Substitutions in a nanobody against ribosomal protein bS6

The target is small ribosomal subunit protein bS6 from Chloroflexota: MRDYEMIFIVHPEVDREGLSGVVEEVKGLIEANGGTVRKVEPWGLRRLAYPIQKVREGHYVYMELGLEPDGVAKVERGLKLKEQVIRHLIVRIEE

The starting nanobody, numbered sequentially rather than by an antibody scheme: QVQLVESGGGLVQPGRSLRLSCAASGYTGIFLQMAWYRQAPGKQRELVASIFIDGTANYADSVKGRFTISRDNGKNTVYLQMNSLKPEDTAVYYCNVRSGEYWGQGTQVTVSS

Modelled complex:
């Protein structure tokens, strides 16, 4: 089990209830792949450095995770399949 | 443990520039995000700029076009180039990593005639 930081960005047209649902789906994806969600922080609606899918902003959600090394690729694949998630980044927390 | 040391603050005249630096020590990895916040007297601390490991930056509207955030991942260092400074930029500027987990002690920026 290793620790990771993650950010994912949700399409700006998703409302508050929809955003909460996406966050729960992402938590479920992590847990289904043997991971643990240690911290969740919504960062709110923010502008993108460049447009993604013709949008100029998105809902940023920060998480800290525990994953086995092979779990990272599985979580990333699941995130790519989520239409409302327009971008993600996962980085290992070194000790 | 992670320690953050800010530098580059000072007293400057309106329209001038400053460059802030923040070096992280006690950490062998690379942070997903590094950020600059500021807090003026009597106000809440606010995000000024943030930058992800891939170089993607985000700015508060009040500083966009005037400030530039950058990072050197090899040195675990984040910079804030502050151009066209205004009196309303006067604040203590704080470096942050790990989404508020680690903060520096802050560096004072004062923009005054």
């Amino acid at each position: 089990m290793r620790d990771y930081e993650m950010i994912f960005i949700v399409h700006p047209e998703v409302d508050r209830e929809g955003l909460s649902g996406v966050v729960e789906e992402v938590k479920g994806l992590i847990e289904a792949n043997g991971g643990t969600v240690r911290k969740v922080e919504p960062w709110g609606l923010r502008r993108l450095a460049y447009p993604i899918q013709k949008v100029r902003e998105g809902h940023y959600v920060y998480m800290e995770l525990g994953l086995e090394p092979d779990g990272v690729a599985k979580v990333e694949r699941g995130l790519k399949l989520k239409e409302q998630v327009i971008r993600h980044l996962i980085v290992r927390i070194e000790e | 443990q992670v320690q953050l040391v800010e530098s580059g603050g000072g007293l400057v005249q309106p329209g001038r520039s400053l460059r802030l630096s923040c070096a992280a020590s006690g950490y062998t990895g690379i942070f997903l995000q590094m950020a600059w916040y500021r807090q003026a007297p009597g106000k809440q601390r606010e995000l000024v700029a943030s930058i992800f490991i891939d170089g993607t930056a985000n700015y508060a509207d009040s500083v966009k076009g005037r400030f530039t955030i950058s990072r050197d991942n090899g040195k675990n260092t984040v910079y804030l180039q502050m151009n066209s400074l205004k009196p309303e930029d006067t604040a203590v500027y704080y470096c942050n990593v790990r989404s508020g987990e680690y903060w520096g002690q802050g560096t004072q920026v004062t923009v005054s005639s």

Every structure and binding outcome described here is computed, not measured.

What happens with phenylalanine in place of the binder's Gln33 (CDR1) and valine in place of Asp54 (CDR2)?

Prediction: The candidate is expected to bind far worse than the start. Gln33 originally rests against target Trp43, and Asp54 forms a salt bridge with target Arg87, which valine cannot do. No reliable pose emerges to show the new contacts.

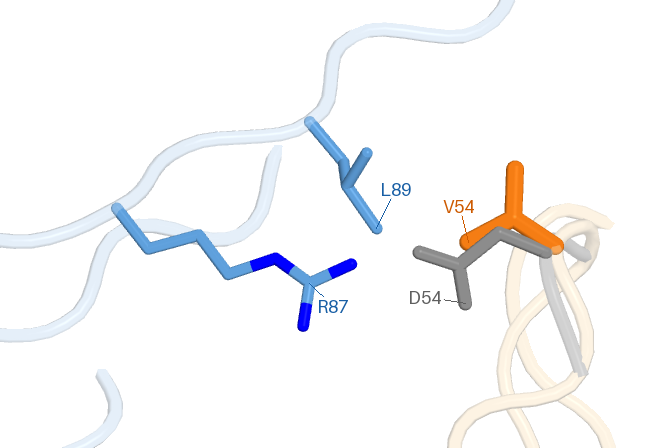
Valine (orange) in place of Asp54 (gray), overlaid on the earlier pose beside target Arg87 and Leu89 (blue). The close-ups each come from a single predicted structure, whose polar contacts are dashed; only those that persist from model to model count as bonds in the text.

What about glutamine in place of Tyr27 (CDR1) and alanine in place of Ser99 (CDR3)?

Prediction: The pair is expected to reduce affinity. Tyr27 lies against target Glu94 and hydrogen-bonds to its backbone, while Ser99 bonds to target Glu41 and Trp43. Losing either the ring or the serine hydroxyl could matter, but the new pose is uncertain.

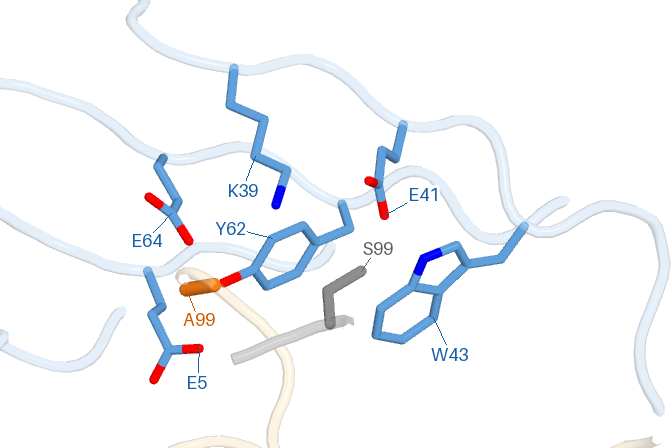
Alanine in place of Ser99, overlaid near target Glu41, Trp43 and Tyr62.

How does tyrosine in place of Arg98 (CDR3) fare?

Prediction: It greatly destabilizes the modelled complex, leaving no dependable pose. Arg98 lies against target Glu5 and Ile93 and pairs with Glu64. A neutral ring probably suits this acidic patch less than a flexible, positive side chain.

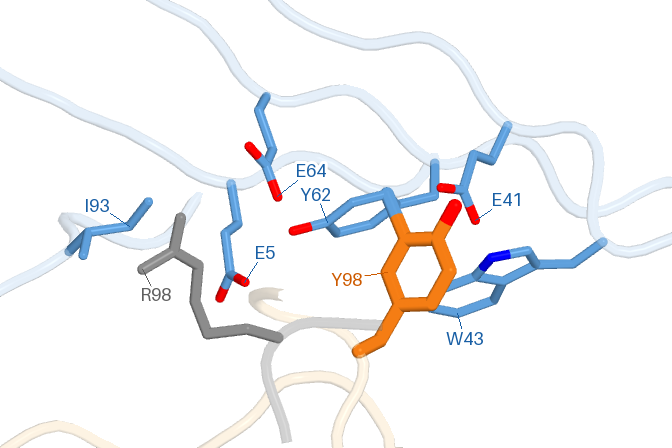
Tyrosine in place of Arg98, near target Glu5, Glu64 and Ile93.

What if arginine in place of Thr56 (CDR2) accompanies tyrosine in place of Arg98?

Prediction: Computed binding is much worse, and the binder's placement is unclear. Besides removing the partner of target Glu64, this candidate swaps a threonine that hydrogen-bonds to target Arg87 for a potentially repelling charge.

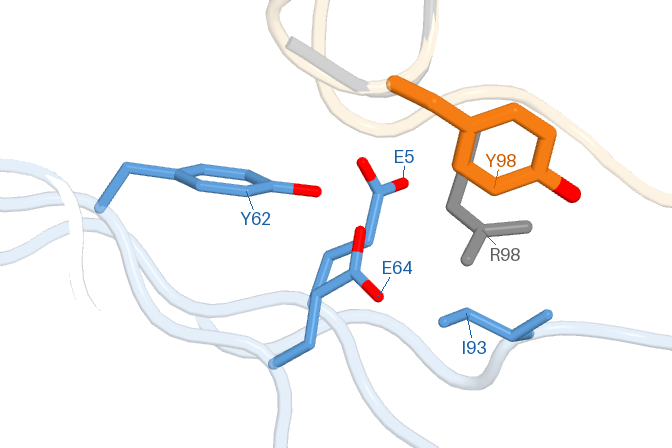
Tyrosine in place of Arg98, overlaid near target Glu5, Tyr62 and Glu64.

What does asparagine in place of Leu32 (CDR1) do?

Prediction: It is expected to diminish binding sharply. Leu32 nestles among target Glu5, Met6, Ile7, Tyr62, Leu89 and Val91, its backbone hydrogen-bonded to Glu5. The candidate has no trustworthy pose, plausibly because a polar amide matches this largely hydrophobic strand surface poorly.

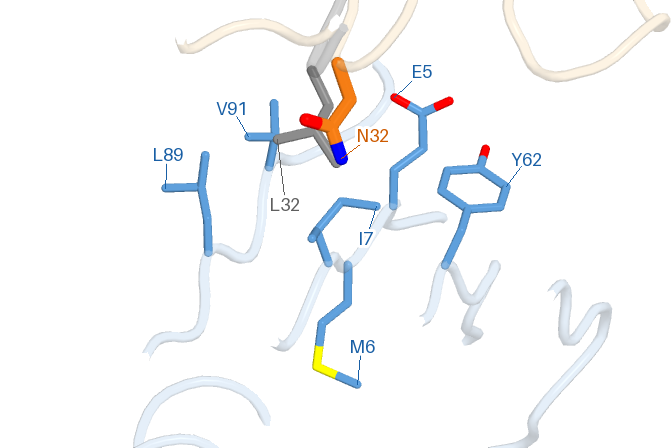
Asparagine in place of Leu32, near target Ile7, Leu89 and Val91.

And leucine in place of Ile53 (CDR2), with glutamine in place of Asp54?

Prediction: Expected affinity drops steeply. Leucine reshapes a side chain that meets target Val91, and glutamine removes the charge facing target Arg87. Their effects cannot be separated, and the new contacts are unresolved.

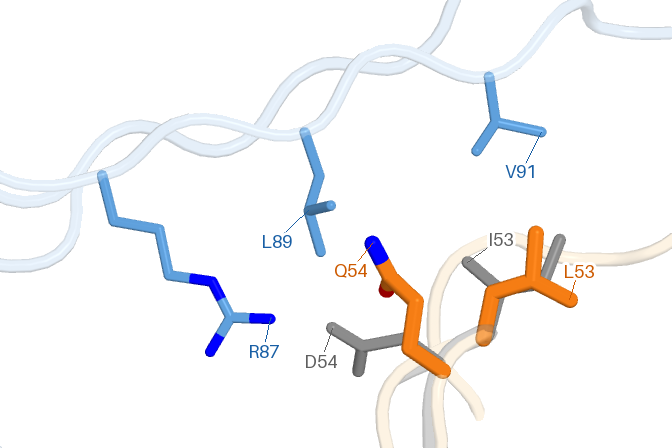
Leucine and glutamine in place of Ile53 and Asp54, overlaid near target Arg87 and Val91.

What follows from glycine in place of Ser99?

Prediction: This is expected to boost binding greatly, and the candidate becomes the best design so far. Serine's hydrogen bonds disappear, and glycine only grazes target Glu41, Trp43 and Tyr62. However, the binder's Gly100 backbone now bonds to target Glu41, Glu101 forms a salt bridge with target Lys39, and Asn58 bonds to target Tyr60. Glycine's small size and flexibility may let the binder settle more favorably.

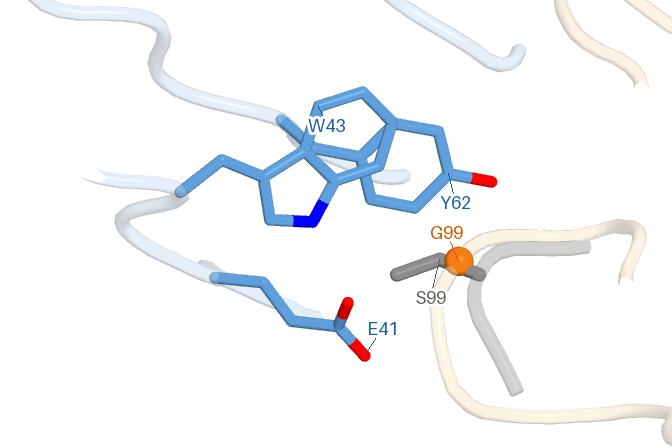
Glycine in place of Ser99, near target Glu41, Trp43 and Tyr62.

With Gly99 carried forward, what about leucine in place of Gly29 (CDR1) and asparagine in place of Asp54?

Prediction: The candidate is expected to bind far worse, with no clear pose. Gly29 only brushes target Glu94, but a bulkier residue might distort its loop. Asparagine keeps aspartate's size without its charge for target Arg87.

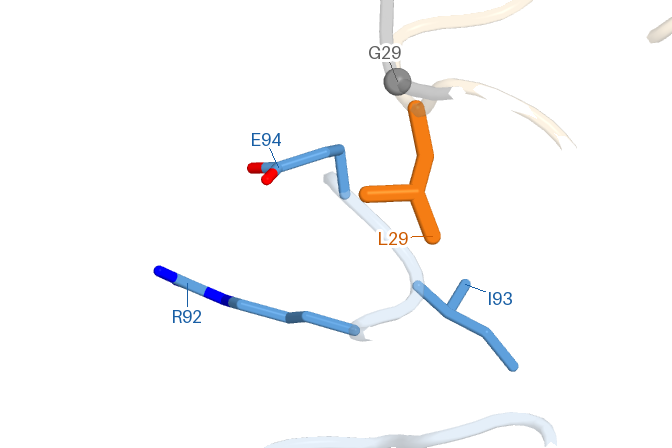
Leucine in place of Gly29, overlaid near target Arg92, Ile93 and Glu94.

How do isoleucine in place of Leu32 and serine in place of Gly100 (CDR3) fare?

Prediction: They strongly destabilize the modelled complex. Isoleucine reaches target Trp43 but loses target Leu89 and the backbone bond to Glu5. Ser100 makes no lasting contact where glycine bonded to target Glu41, and Asn58 loses its bond to target Tyr60. Either substitution might shift the loops.

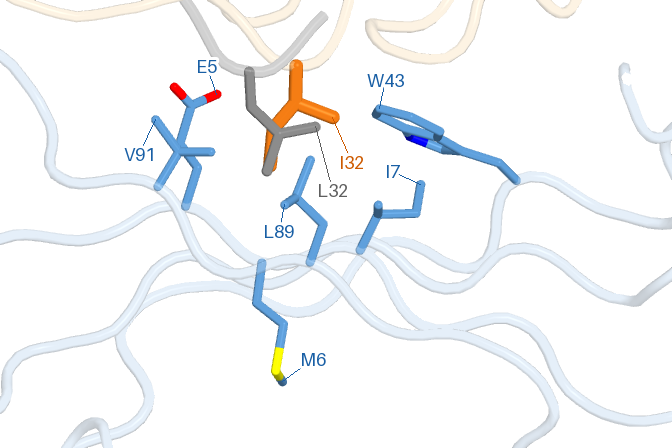
Isoleucine in place of Leu32, near target Glu5, Trp43 and Leu89.

What of glutamate in place of Leu32 and lysine in place of Glu101 (CDR3)?

Prediction: Expected affinity is greatly reduced, and the pose is undetermined. Glutamate would bring charge onto the hydrophobic patch, while lysine could repel target Lys39, the former salt-bridge partner.

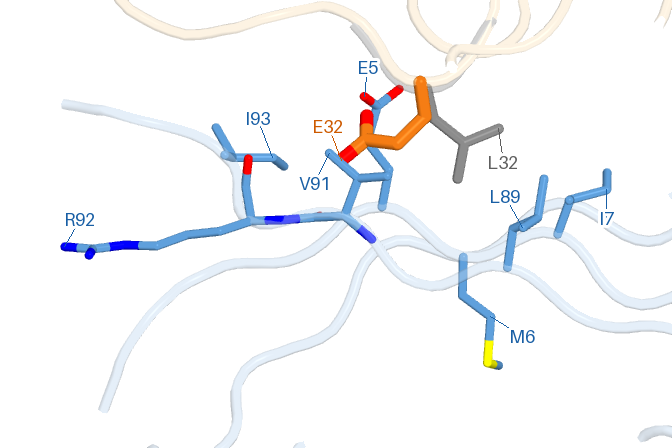
Glutamate in place of Leu32, overlaid near target Glu5, Ile7 and Val91.

What happens with histidine in place of Leu32 and methionine in place of Phe52 (CDR2)?

Prediction: Modelled binding diminishes severely, with no reliable placement. Phe52 sits against target Ile7, Tyr60 and Leu89, adjoining the leucine's patch. Histidine's polarity or the loss of the phenyl ring may disrupt this shared packing.

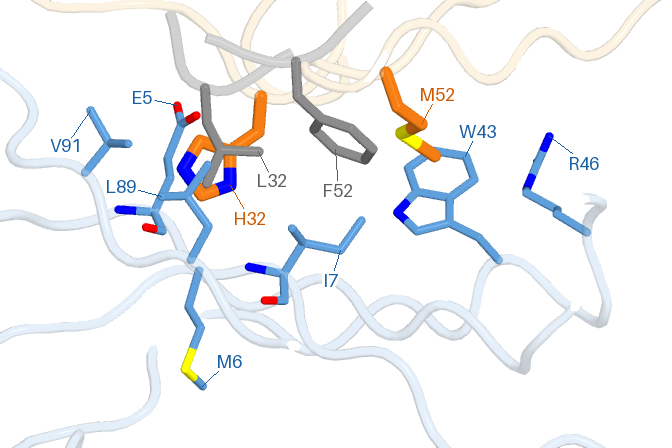
Histidine and methionine in place of Leu32 and Phe52, near target Ile7, Trp43 and Leu89.

And arginine in place of Tyr27, with serine in place of Thr56?

Prediction: Much worse binding is expected. Arginine removes the ring lying on target Glu94, whereas serine keeps a hydroxyl that could still reach target Arg87. The pose is too uncertain to show what survives.

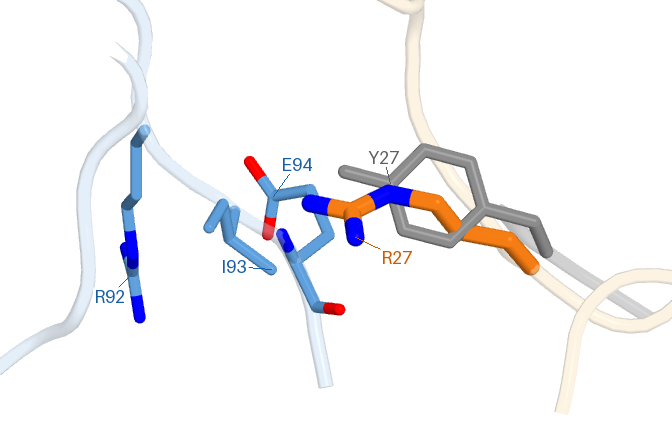
Arginine in place of Tyr27, overlaid near target Arg92, Ile93 and Glu94.

What does asparagine in place of Thr56 do?

Prediction: It is expected to reduce affinity greatly. The hydrogen bond to target Arg87 gives way to bonds with target Tyr60 and the Arg47 backbone, plus packing against Leu48. These plausible contacts do not explain the loss.

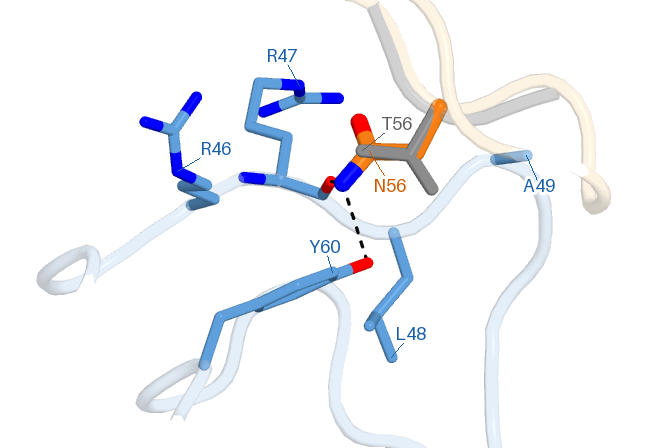
Asparagine in place of Thr56, near target Arg47, Leu48 and Tyr60, with the old binder overlaid on the new pose.

How about phenylalanine in place of Leu32 and tyrosine in place of Phe52?

Prediction: The pair is expected to destabilize the complex severely. Both enlarge side chains that meet target Ile7 and Leu89. Crowding is a possible cause, though no dependable pose confirms it.

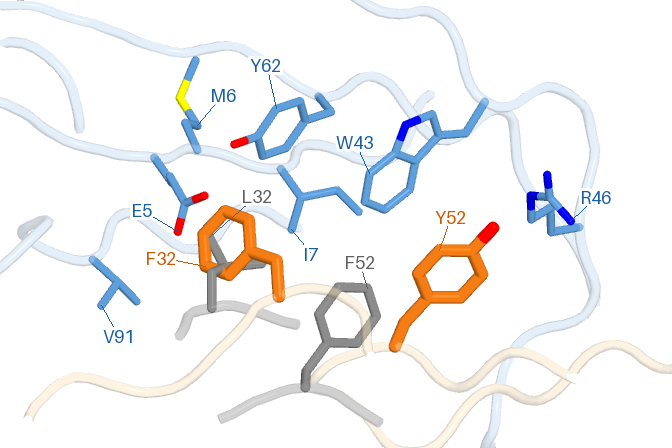
Phenylalanine and tyrosine in place of Leu32 and Phe52, near target Ile7, Trp43 and Val91.

What comes of threonine in place of Gln33 and serine in place of Gly99?

Prediction: Computed binding is far worse. Threonine retains contact with target Trp43, and the restored serine bonds to target Lys39 and Glu41. Elsewhere, Asn58 gains contact with target Arg46 but loses its bond to Tyr60, Phe52 leaves target Leu89, and Arg98 leaves target Glu5. Local bonds may come at the expense of the wider fit.

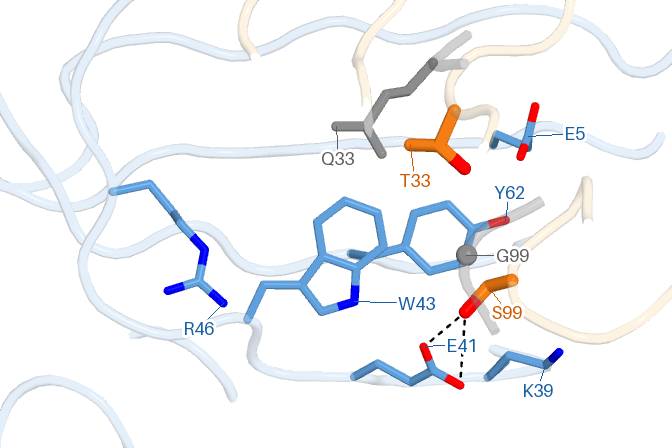
Threonine and serine in place of Gln33 and Gly99, near target Lys39, Glu41 and Trp43.

What about leucine in place of Ile30 (CDR1) and valine in place of Ser50 (CDR2)?

Prediction: Together they are expected to diminish binding sharply, leaving the pose unclear. Ile30 only skims target Val91, as Ser50 does target Arg46, so the contacts offer little explanation.

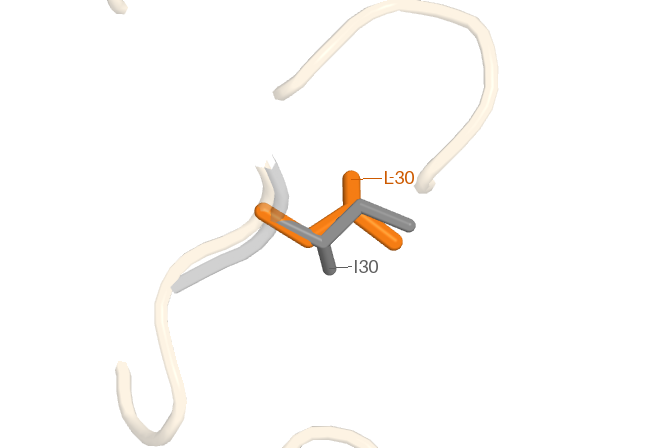
Leucine in place of Ile30, overlaid on the earlier pose with no target residue close enough to draw.

How does methionine in place of Asp54 fare?

Prediction: It greatly reduces expected affinity and yields no convincing pose. Methionine cannot form the salt bridge with target Arg87, suggesting that the lost charge also contributes to the other declines involving Asp54.

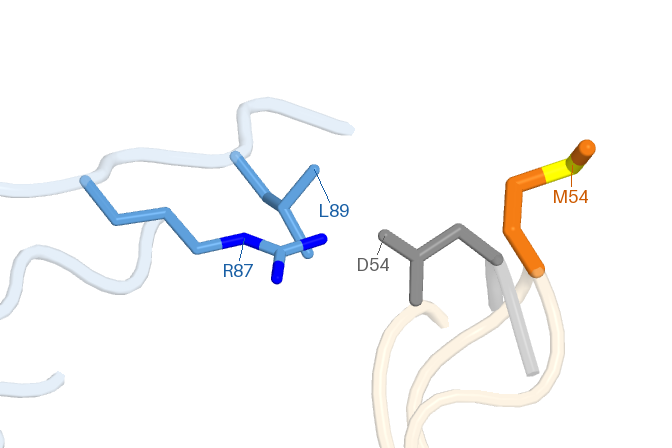
Methionine in place of Asp54, overlaid near target Arg87 and Leu89.

And tryptophan in place of Ile30, with leucine in place of Arg98?

Prediction: The candidate is expected to bind much worse. Its contacts are unresolved, but tryptophan adds bulk at the interface's edge, and leucine, like tyrosine earlier, offers no charge for target Glu64.

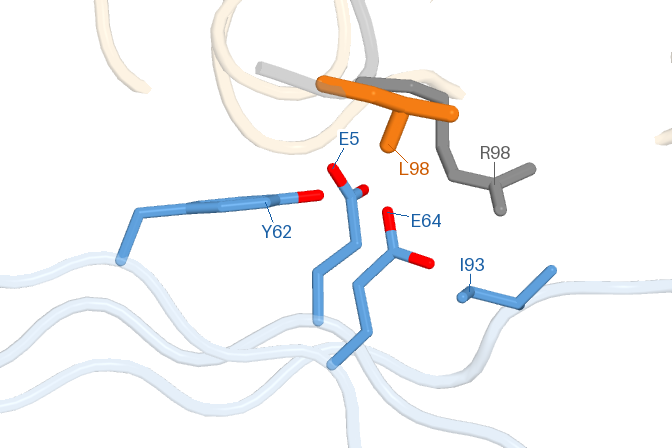
Leucine in place of Arg98, overlaid near target Glu5, Glu64 and Ile93.

What happens with serine in place of Ile53 and asparagine in place of Thr56?

Prediction: The pair is expected to enhance affinity, and both substitutions are kept. Packing against target Val91 and the hydrogen bond to target Arg87 fade to glancing contacts, and Phe52 leaves target Leu89. In exchange, the binder's Gln33 and Ser50 hydrogen-bond to target Arg46, and Asn58 rests against it. Since Asn56 alone is predicted to bind far worse, Ser53 makes the difference in this pairing, perhaps by letting CDR2 shift.

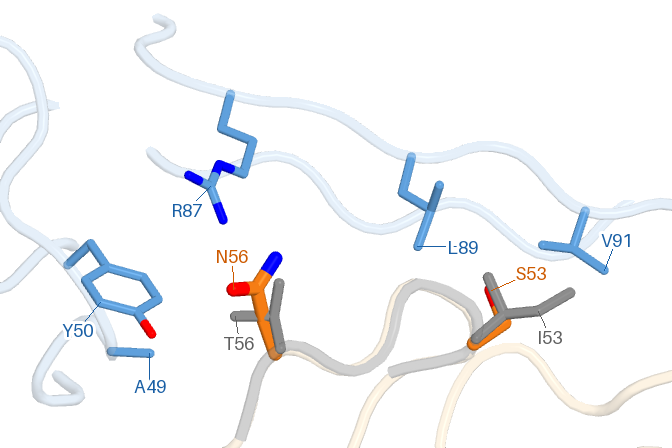
Serine and asparagine in place of Ile53 and Thr56, near target Ala49, Tyr50, Arg87 and Val91.

The overall best design carries Ser53, Asn56 and Gly99 and is predicted to bind far better than the start, with a confidently modelled interface: QVQLVESGGGLVQPGRSLRLSCAASGYTGIFLQMAWYRQAPGKQRELVASIFSDGNANYADSVKGRFTISRDNGKNTVYLQMNSLKPEDTAVYYCNVRGGEYWGQGTQVTVSS

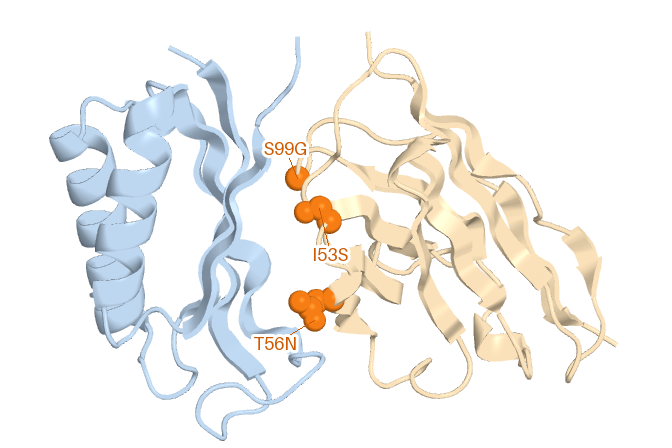
The final complex, with the target pale blue, the binder pale orange and the substituted side chains as orange spheres.

What does this target want from a binder?

The predictions favor a hydrophobic center, with the binder's Leu32 against target Ile7, Leu89 and Val91, and aromatic Phe52 against target Ile7, Trp43 and Tyr60. Around it they favor complementary charges: Arg98 for target Glu64, Glu101 for target Lys39 and framework Asp61 for target Arg47. Polar Gln33, Ser50 and Asn58 engage target Arg46 and its surroundings, and the Tyr27 ring covers target Glu94. Glycine is favored at binder position 99, with the Gly100 backbone bonding to target Glu41.

The predictions disfavor a polar residue at binder position 32, neutral replacements for Arg98, and Asn56 without Ser53. Asp54 is also best retained, although its salt bridge is not among the final design's main contacts. Larger or reshaped side chains at binder positions 32 and 52 look risky, but that evidence comes only from paired substitutions.